The target was the toxin Doc, from the Terrabacteria group.

Target sequence: MIYLTLDELVHVAERTLGGKVEVRDYGLLEAAVARPRASVFGGDAYPDLKAKTAALLHSLARNHALVDGNKRLALAATIAFLGVNGRRLTFSNDEAYDFIIAVATGDLDDVAAIAARIRDSIEPR

Starting nanobody, numbered sequentially along the chain: EVQLVESGGGLVQPGGSLRLSCAASGFLFSIYAMAWYRQAPGKGRELVAGITDVGVTRYADSVKGRFTISRDNAKNTLYLQMNSLRPEDTAVYYCAAYKYQLGSSGSWRTYWGQGTLVTVSS

This is the structural model for those sequences.
């Protein structure tokens, strides 16, 4: 399992948003990249790639770390995290947008449900 | 507000069975990790079983093979099926809910129920 660092997440944001990113709170970016490694009950809270990806996406889409572009970062970071772990999304651009909107608005708020949607929409790279 | 109400405790003979329930309200149950803890007289509270928001279960060694944790997200209810009960299982059993703190690096906010007493005695 290869995890994104804070620096890598910031680079993803810069590439996605065209230039210097306006970060409201770097601690929220750090919290988001840490979530895939979170522990509960003395074990890994998110044990596999789909669950870890869902946790990262949920945090970035919901925690408002950036002044603007949180949804775009959430999608780009999802693609990057899957990519460094040998997977890619099979979504069209429109499907990916609708998915991210659903997570950001809370229409899809359940990490298990987000993970299931990701499982059904990834393939080897 | 988060509310957790345990039920199903009682007196049972060794070798018997009980099913505990924890009714949850005031939150979106499906996004919480849930657990059962127990506290025997004069002892600290200890984890019995946990189940994550993604369905992964964990058990204390002392209860493996005898206890089963499960959740029904449609009914907002956590369960603990306790089989082959022993006198050392006598304790107050507590339901706990864990909310991941989005603004933190791996922190969970924990909410507790009031507990239900299980007594295993001849």
């Amino acid at each position: 399992m290869i995890y994104l660092t804070l620096d890598e997440l910031v680079h993803v944001a810069e590439r996605t948003l065209g230039g210097k990113v306006e970060v409201r709170d770097y601690g929220l970016l750090e919290a988001a990249v840490a979530r895939p490694r979170a522990s509960v009950f003395g074990g890994d809270a998110y044990p596999d790639l789909k669950a870890k990806t869902a946790a990262l996406l949920h945090s970035l889409a919901r925690n408002h770390a950036l002044v603007d572009g949180n949804k775009r970062l959430a999608l780009a970071a999802t693609i990057a995290f899957l990519g460094v772990n040998g997977r890619r999304l099979t979504f069209s651009n429109d499907e990916a947008y609708d998915f991210i909107i659903a997570v950001a608005t809370g229409d899809l708020d359940d990490v298990a449900a987000i993970a299931a949607r990701i499982r059904d929409s990834i393939e080897p790279r | 507000e988060v509310q957790l109400v345990e039920s199903g405790g009682g007196l049972v003979q060794p070798g018997g069975s009980l099913r505990l329930s924890c009714a949850a309200s005031g939150f979106l149950f499906s996004i919480y990790a849930m657990a059962w803890y127990r506290q025997a007289p004069g002892k600290g509270r200890e984890l019995v079983a946990g189940i994550t928001d993604v369905g992964v279960t964990r058990y204390a060694d002392s209860v493996k093979g005898r206890f089963t944790i499960s959740r029904d997200n449609a009914k907002n209810t956590l369960y603990l099926q306790m089989n082959s009960l022993r006198p050392e299982d006598t304790a107050v059993y507590y339901c706990a809910a864990y909310k991941y703190q989005l603004g933190s690096s791996g922190s969970w906010r924990t909410y507790w129920g009031q507990g239900t007493l299980v007594t295993v005695s001849s």

All structures and effects on binding came from computed models of the complex, and none was measured.

The starting nanobody served as the template for the first mutant, R58→F with G103→Y. In CDR2, R58 had rested against target F41 and G42, while G103 in CDR3 had grazed target L28 and A31. The mutant ranked worse. F58 met target F41 and G43, and Y103 lay against target L28 and hydrogen-bonded to D25. Binder D53 gained a salt bridge to target R35, but binder L102 and W108 lost target S59 and A45, respectively. Disturbing CDR3 may have cost more than the added contacts returned.

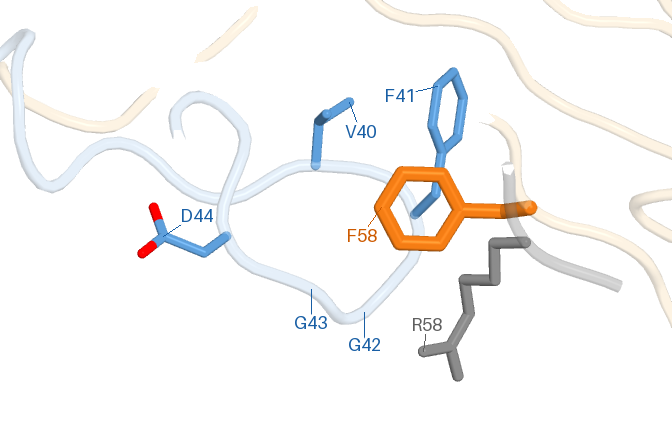
R58→F beside target F41, G42 and G43, with the old side chain gray, the new one orange and target residues blue. Only one of the repeated predictions is pictured each time, with dashes for its possible hydrogen bonds; the text follows the consensus of the predictions, so the two can differ.

Next came L102→F and G106→S, both in CDR3. L102 had contacted S59 in a target helix, and G106 had no consistent partner. Predicted binding was weaker. F102 only brushed target L28, A31, R35 and S59, and S106 remained unengaged, although binder D53 again paired with target R35. The rigid ring may have fitted less well than leucine, or the loop may have needed the flexibility of glycine.

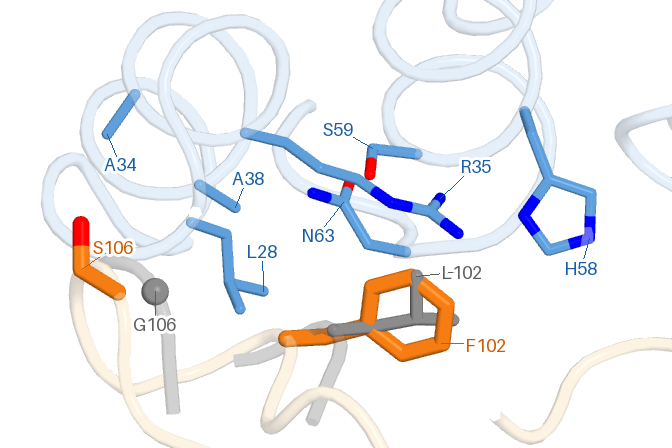
L102→F and G106→S, with target L28, R35, H58 and S59.

V54→K was paired with S105→L. V54 in CDR2 had sat against target V111 and A112, and S105 in CDR3 had skimmed target E30, A31 and A34. This mutant ranked far worse and could not be placed reliably on the target. A long, charged lysine plausibly suited the small hydrophobic patch poorly, but its effect was not separated from that of the leucine.

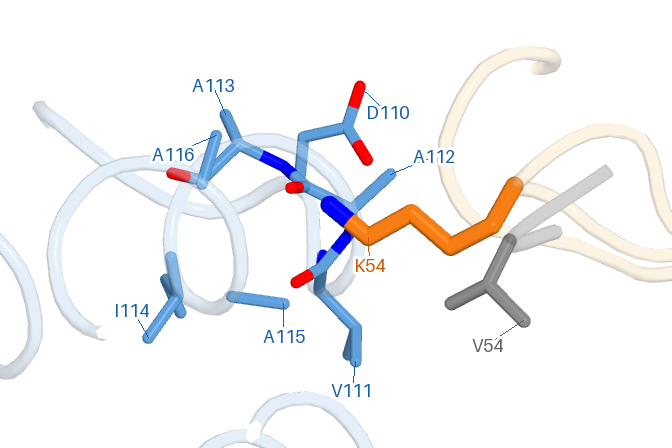
V54→K, with the mutant laid onto the template's pose, near target D110, V111 and A112.

Y100→S and G103→I were made together in CDR3. Y100 had lain against target R35 and A38, and G103 had lightly touched target L28 and A31. The pair was predicted to impair binding severely, and no dependable model of the complex emerged. Losing an aromatic surface against the arginine was one possible cause, and restricting the loop with a branched residue was another.

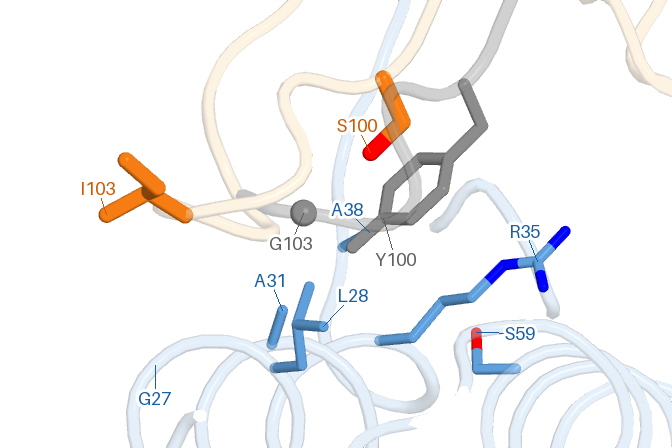
Y100→S and G103→I, with target L28, A31, R35 and A38.

Another mutant combined A33→M with S105→I. A33 in CDR1 had touched target F41, while S105 had been at the edge of contact with target E30, A31 and A34. The ranking was about the same, so the template was retained. M33 reached target V40, F41 and Y46, and I105 settled against target E30 and A31. These gains may have been offset as binder L28 lost target D109, binder T52 lost target F41, and binder D53 approached the like-charged target D110.

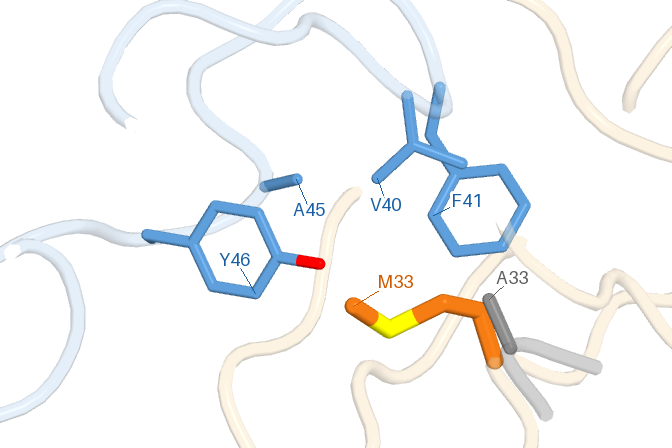
A33→M among target V40, F41, A45 and Y46.

Y98→A was tested alone, at a CDR3 position where tyrosine had contacted V40 and F41 in a target loop. The mutant ranked better and became the template. A98 still touched target F41, which now also met binder Y37 and A96, and binder A33 reached target V40. Binder L28, T52 and Y100 lost target D109, F41 and A38, respectively. Removing the bulky ring probably let the target's phenylalanine settle further into the nanobody surface.

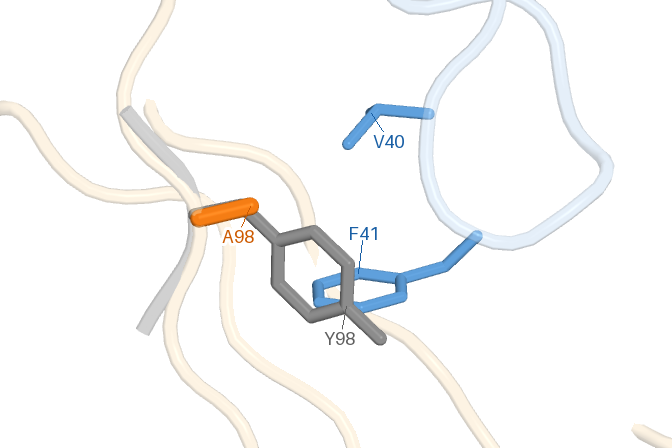
Y98→A beside target V40 and F41.

S104→A altered a CDR3 residue that had only glancing contact with target D25, G27, L28 and A31. Predicted binding was essentially unchanged, and the change was not kept. Alanine brushed the same residues, suggesting that the serine hydroxyl contributed little.

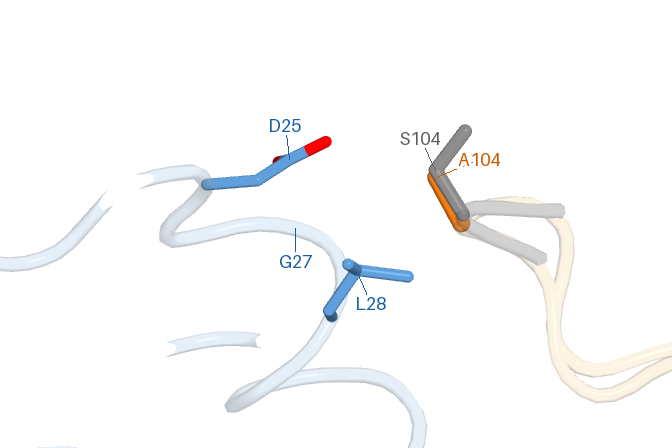
S104→A near target D25, G27 and L28.

W108→V and T110→L followed, further along CDR3. W108 had hydrogen-bonded to the backbone of target S39 and rested on V40, A45 and Y46, while binder T110 had touched target F41. The mutant was expected to be a much weaker binder. V108 scarcely reached target S39, L110 had no stable partner, and binder A96 and A98 lost target F41. Gains elsewhere, including a salt bridge from binder D53 to target R35, apparently could not make up for the loosened hold on this loop.

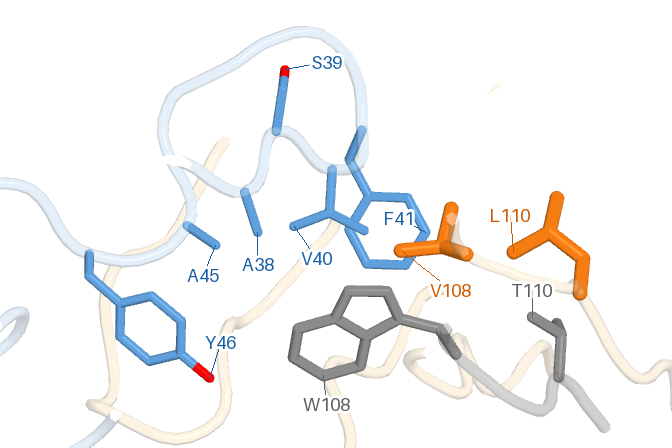
W108→V and T110→L, with target S39, V40, F41, A45 and Y46.

D53→R was combined with L102→G. D53 in CDR2 had grazed target V111 and A112, and L102 had sat against target H58 and S59. Predicted binding was far weaker, with no trustworthy placement from which to read contacts. Glycine removed the side chain that met the target helix, and arginine may have been repelled by target R35, the aspartate's partner in some earlier mutants. Either change could have been responsible.

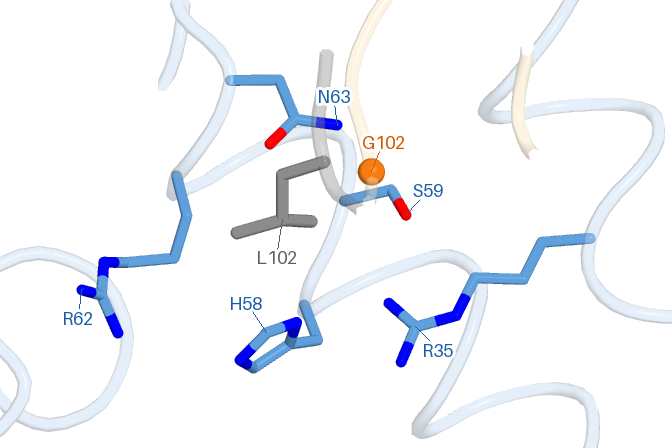
L102→G beside target R35, H58, S59 and R62.

In CDR1, L28→T and I31→T were introduced together. Binder L28 had no persistent contact in this template, and I31 had leaned on target D110. The changes were predicted to improve binding, and both were carried forward. T28 stayed free and T31 still touched target D110, so the contacts did not explain the gain. Small polar side chains may simply have suited this acidic edge better than hydrophobic ones.

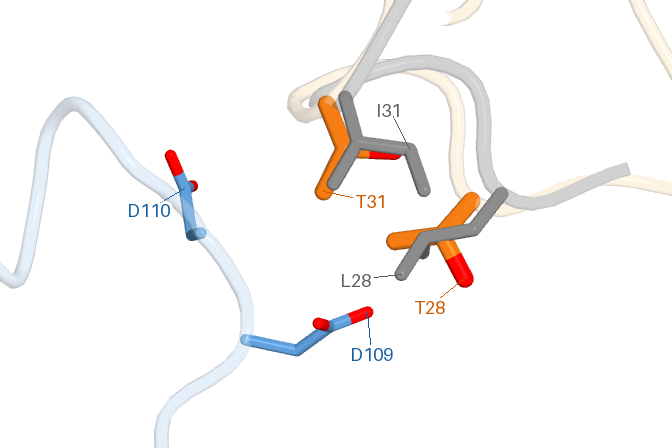
I31→T and L28→T, with target D109 and D110.

The next mutant carried R58→Y and A96→S. R58 had touched target G42 and hydrogen-bonded to its backbone, while A96, at the base of CDR3, had contacted target F41. It ranked better and replaced the template. Y58 lay against target F41 and G43 and hydrogen-bonded to the backbone of D44, whereas S96 had no regular partner. Binder T52 regained target F41 and binder Y100 regained target A38, while binder Y37 and A98 lost target F41 and binder A33 lost target V40. The tyrosine hydroxyl offered a bond that the earlier F58 could not make and may have helped, although neither aromatic change was tested alone.

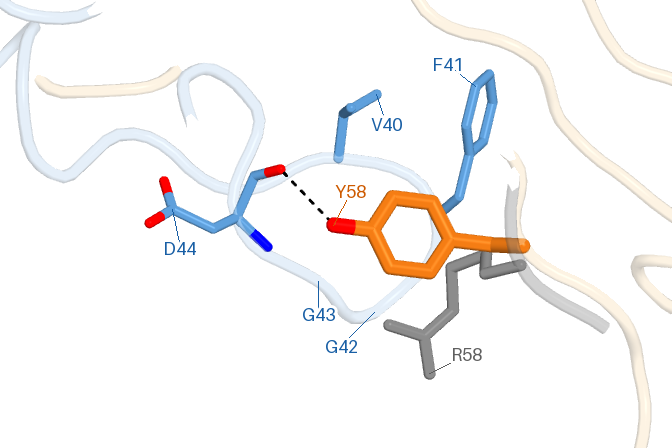
R58→Y along target F41, G42, G43 and D44.

A35→V was tried with S105→Y. A35 in CDR1 had bordered target F41, and S105 had made faint contact with target A31 and A34. This combination ranked far worse. V35 still met target F41, and Y105 hydrogen-bonded to target D25 and covered G27 and L28, while binder Y100 lost target A38. The contacts hardly accounted for so large a drop. Valine may have crowded the target's phenylalanine, or tyrosine may have pulled CDR3 out of position.

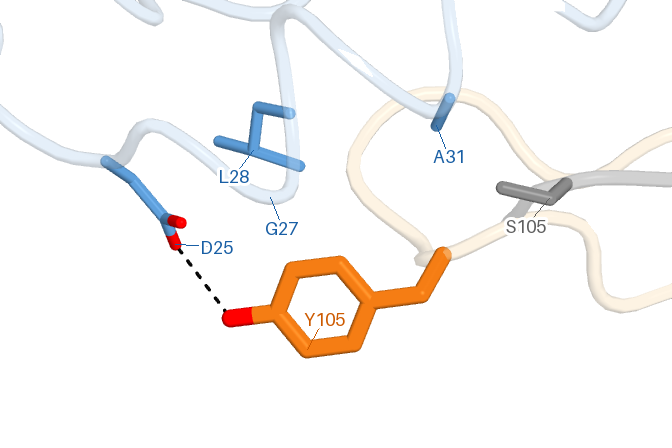
S105→Y, with the template laid onto the mutant's pose, near target D25, G27 and L28.

G103→D was made singly, where glycine had skimmed target L28 and A31. The mutant ranked about level with the template and was set aside. D103 made the same marginal contacts, and binder S104 picked up target G27. Glycine therefore seemed dispensable here, though this did not show whether the larger tyrosine and isoleucine had been harmless.

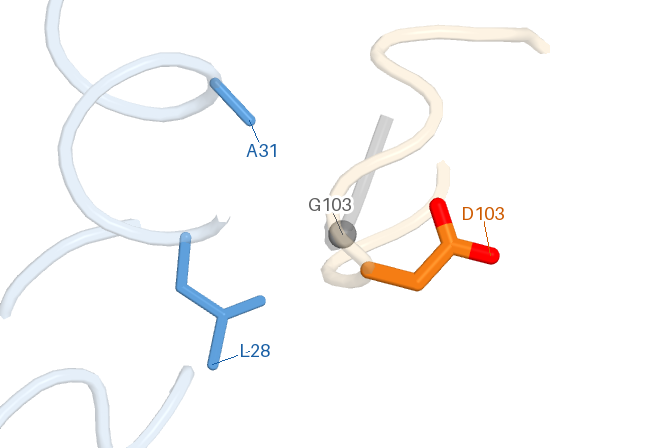
G103→D beside target L28 and A31.

W108→I replaced the tryptophan that, in this template, had bonded to the backbone of target S39 and contacted V40 and A45. On its own, the change was predicted to impair binding greatly. I108 only brushed target S39 and V40. Binder A33 and Y37 gained contacts with the same loop, but binder T52 and Y58 lost target F41, binder V54 lost target V111, and binder D53 neared the acidic target D110. Like valine, isoleucine lacked both the broad ring and its hydrogen-bond donor, so hydrophobic character alone appeared insufficient.

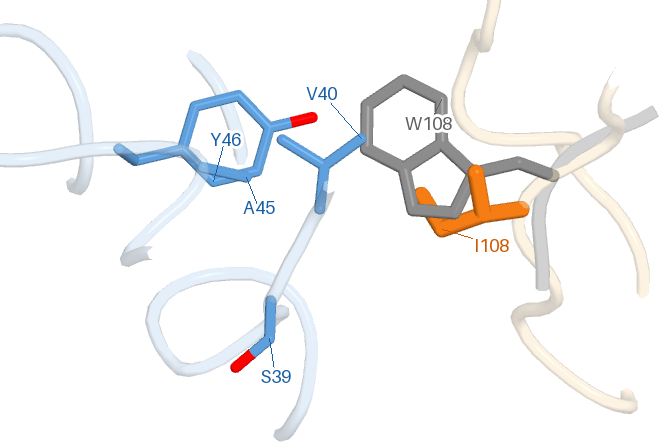
W108→I with target S39, V40, A45 and Y46.

V56→A shortened a CDR2 side chain that had rested on target P47. The mutant was expected to be a stronger binder and became the template. A56 kept the contact with target P47, and binder Y100 lost target A38, leaving no obvious explanation in the contacts. A methyl group may have fitted more easily against the proline ring.

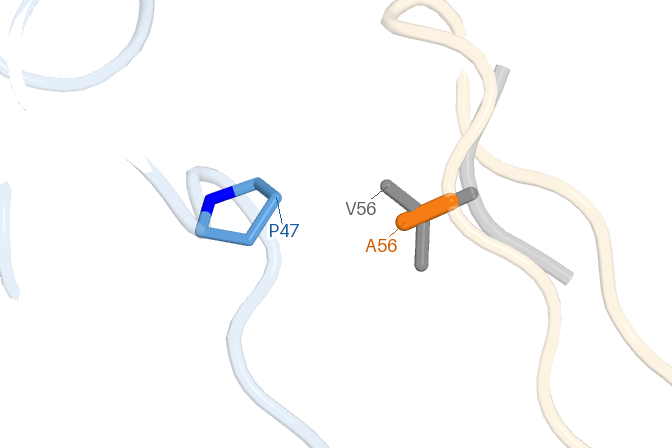
V56→A next to target P47.

That mutant was the best design overall. It carried L28→T, I31→T, V56→A, R58→Y, A96→S and Y98→A, ranked far better than the starting nanobody, and had a confidently predicted interface.

Final sequence: EVQLVESGGGLVQPGGSLRLSCAASGFTFSTYAMAWYRQAPGKGRELVAGITDVGATYYADSVKGRFTISRDNAKNTLYLQMNSLRPEDTAVYYCSAAKYQLGSSGSWRTYWGQGTLVTVSS

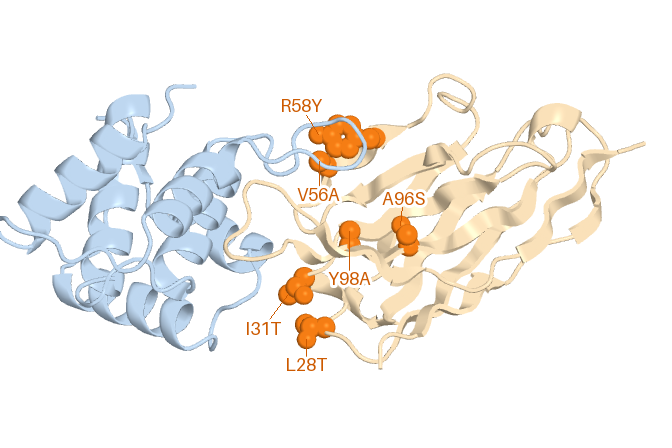
The whole final complex, with the target pale blue, the binder pale orange and side chains that differ from the start as orange spheres.

Taken together, the predictions favored a binder that held the target loop from S39 to P47 while leaving room for its F41. Binder A33, A35, T52, Y58 and framework L47 surrounded that ring. Alanine was preferred to tyrosine at binder position 98 and to valine at 56, although methionine was tolerated at 33 in a paired change. Aromatic side chains able to hydrogen-bond to the loop's backbone completed the hold, with direct evidence for binder W108 and only paired evidence for Y58.

Around this core, the favored designs kept hydrophobic V54 against target A51, V111 and A112, aromatic Y100 against target R35, and aliphatic L102 against target H58 and S59. Small polar S30 and T31 faced target D110. The predictions argued most clearly against a smaller aliphatic residue in place of binder W108. With less certainty, because the changes came in pairs, they also disfavored positive charge at binder 53 or 54, added bulk at 35, and replacement of Y100 or L102. Extra contacts from binder positions 103 and 105 never came with stronger predicted binding.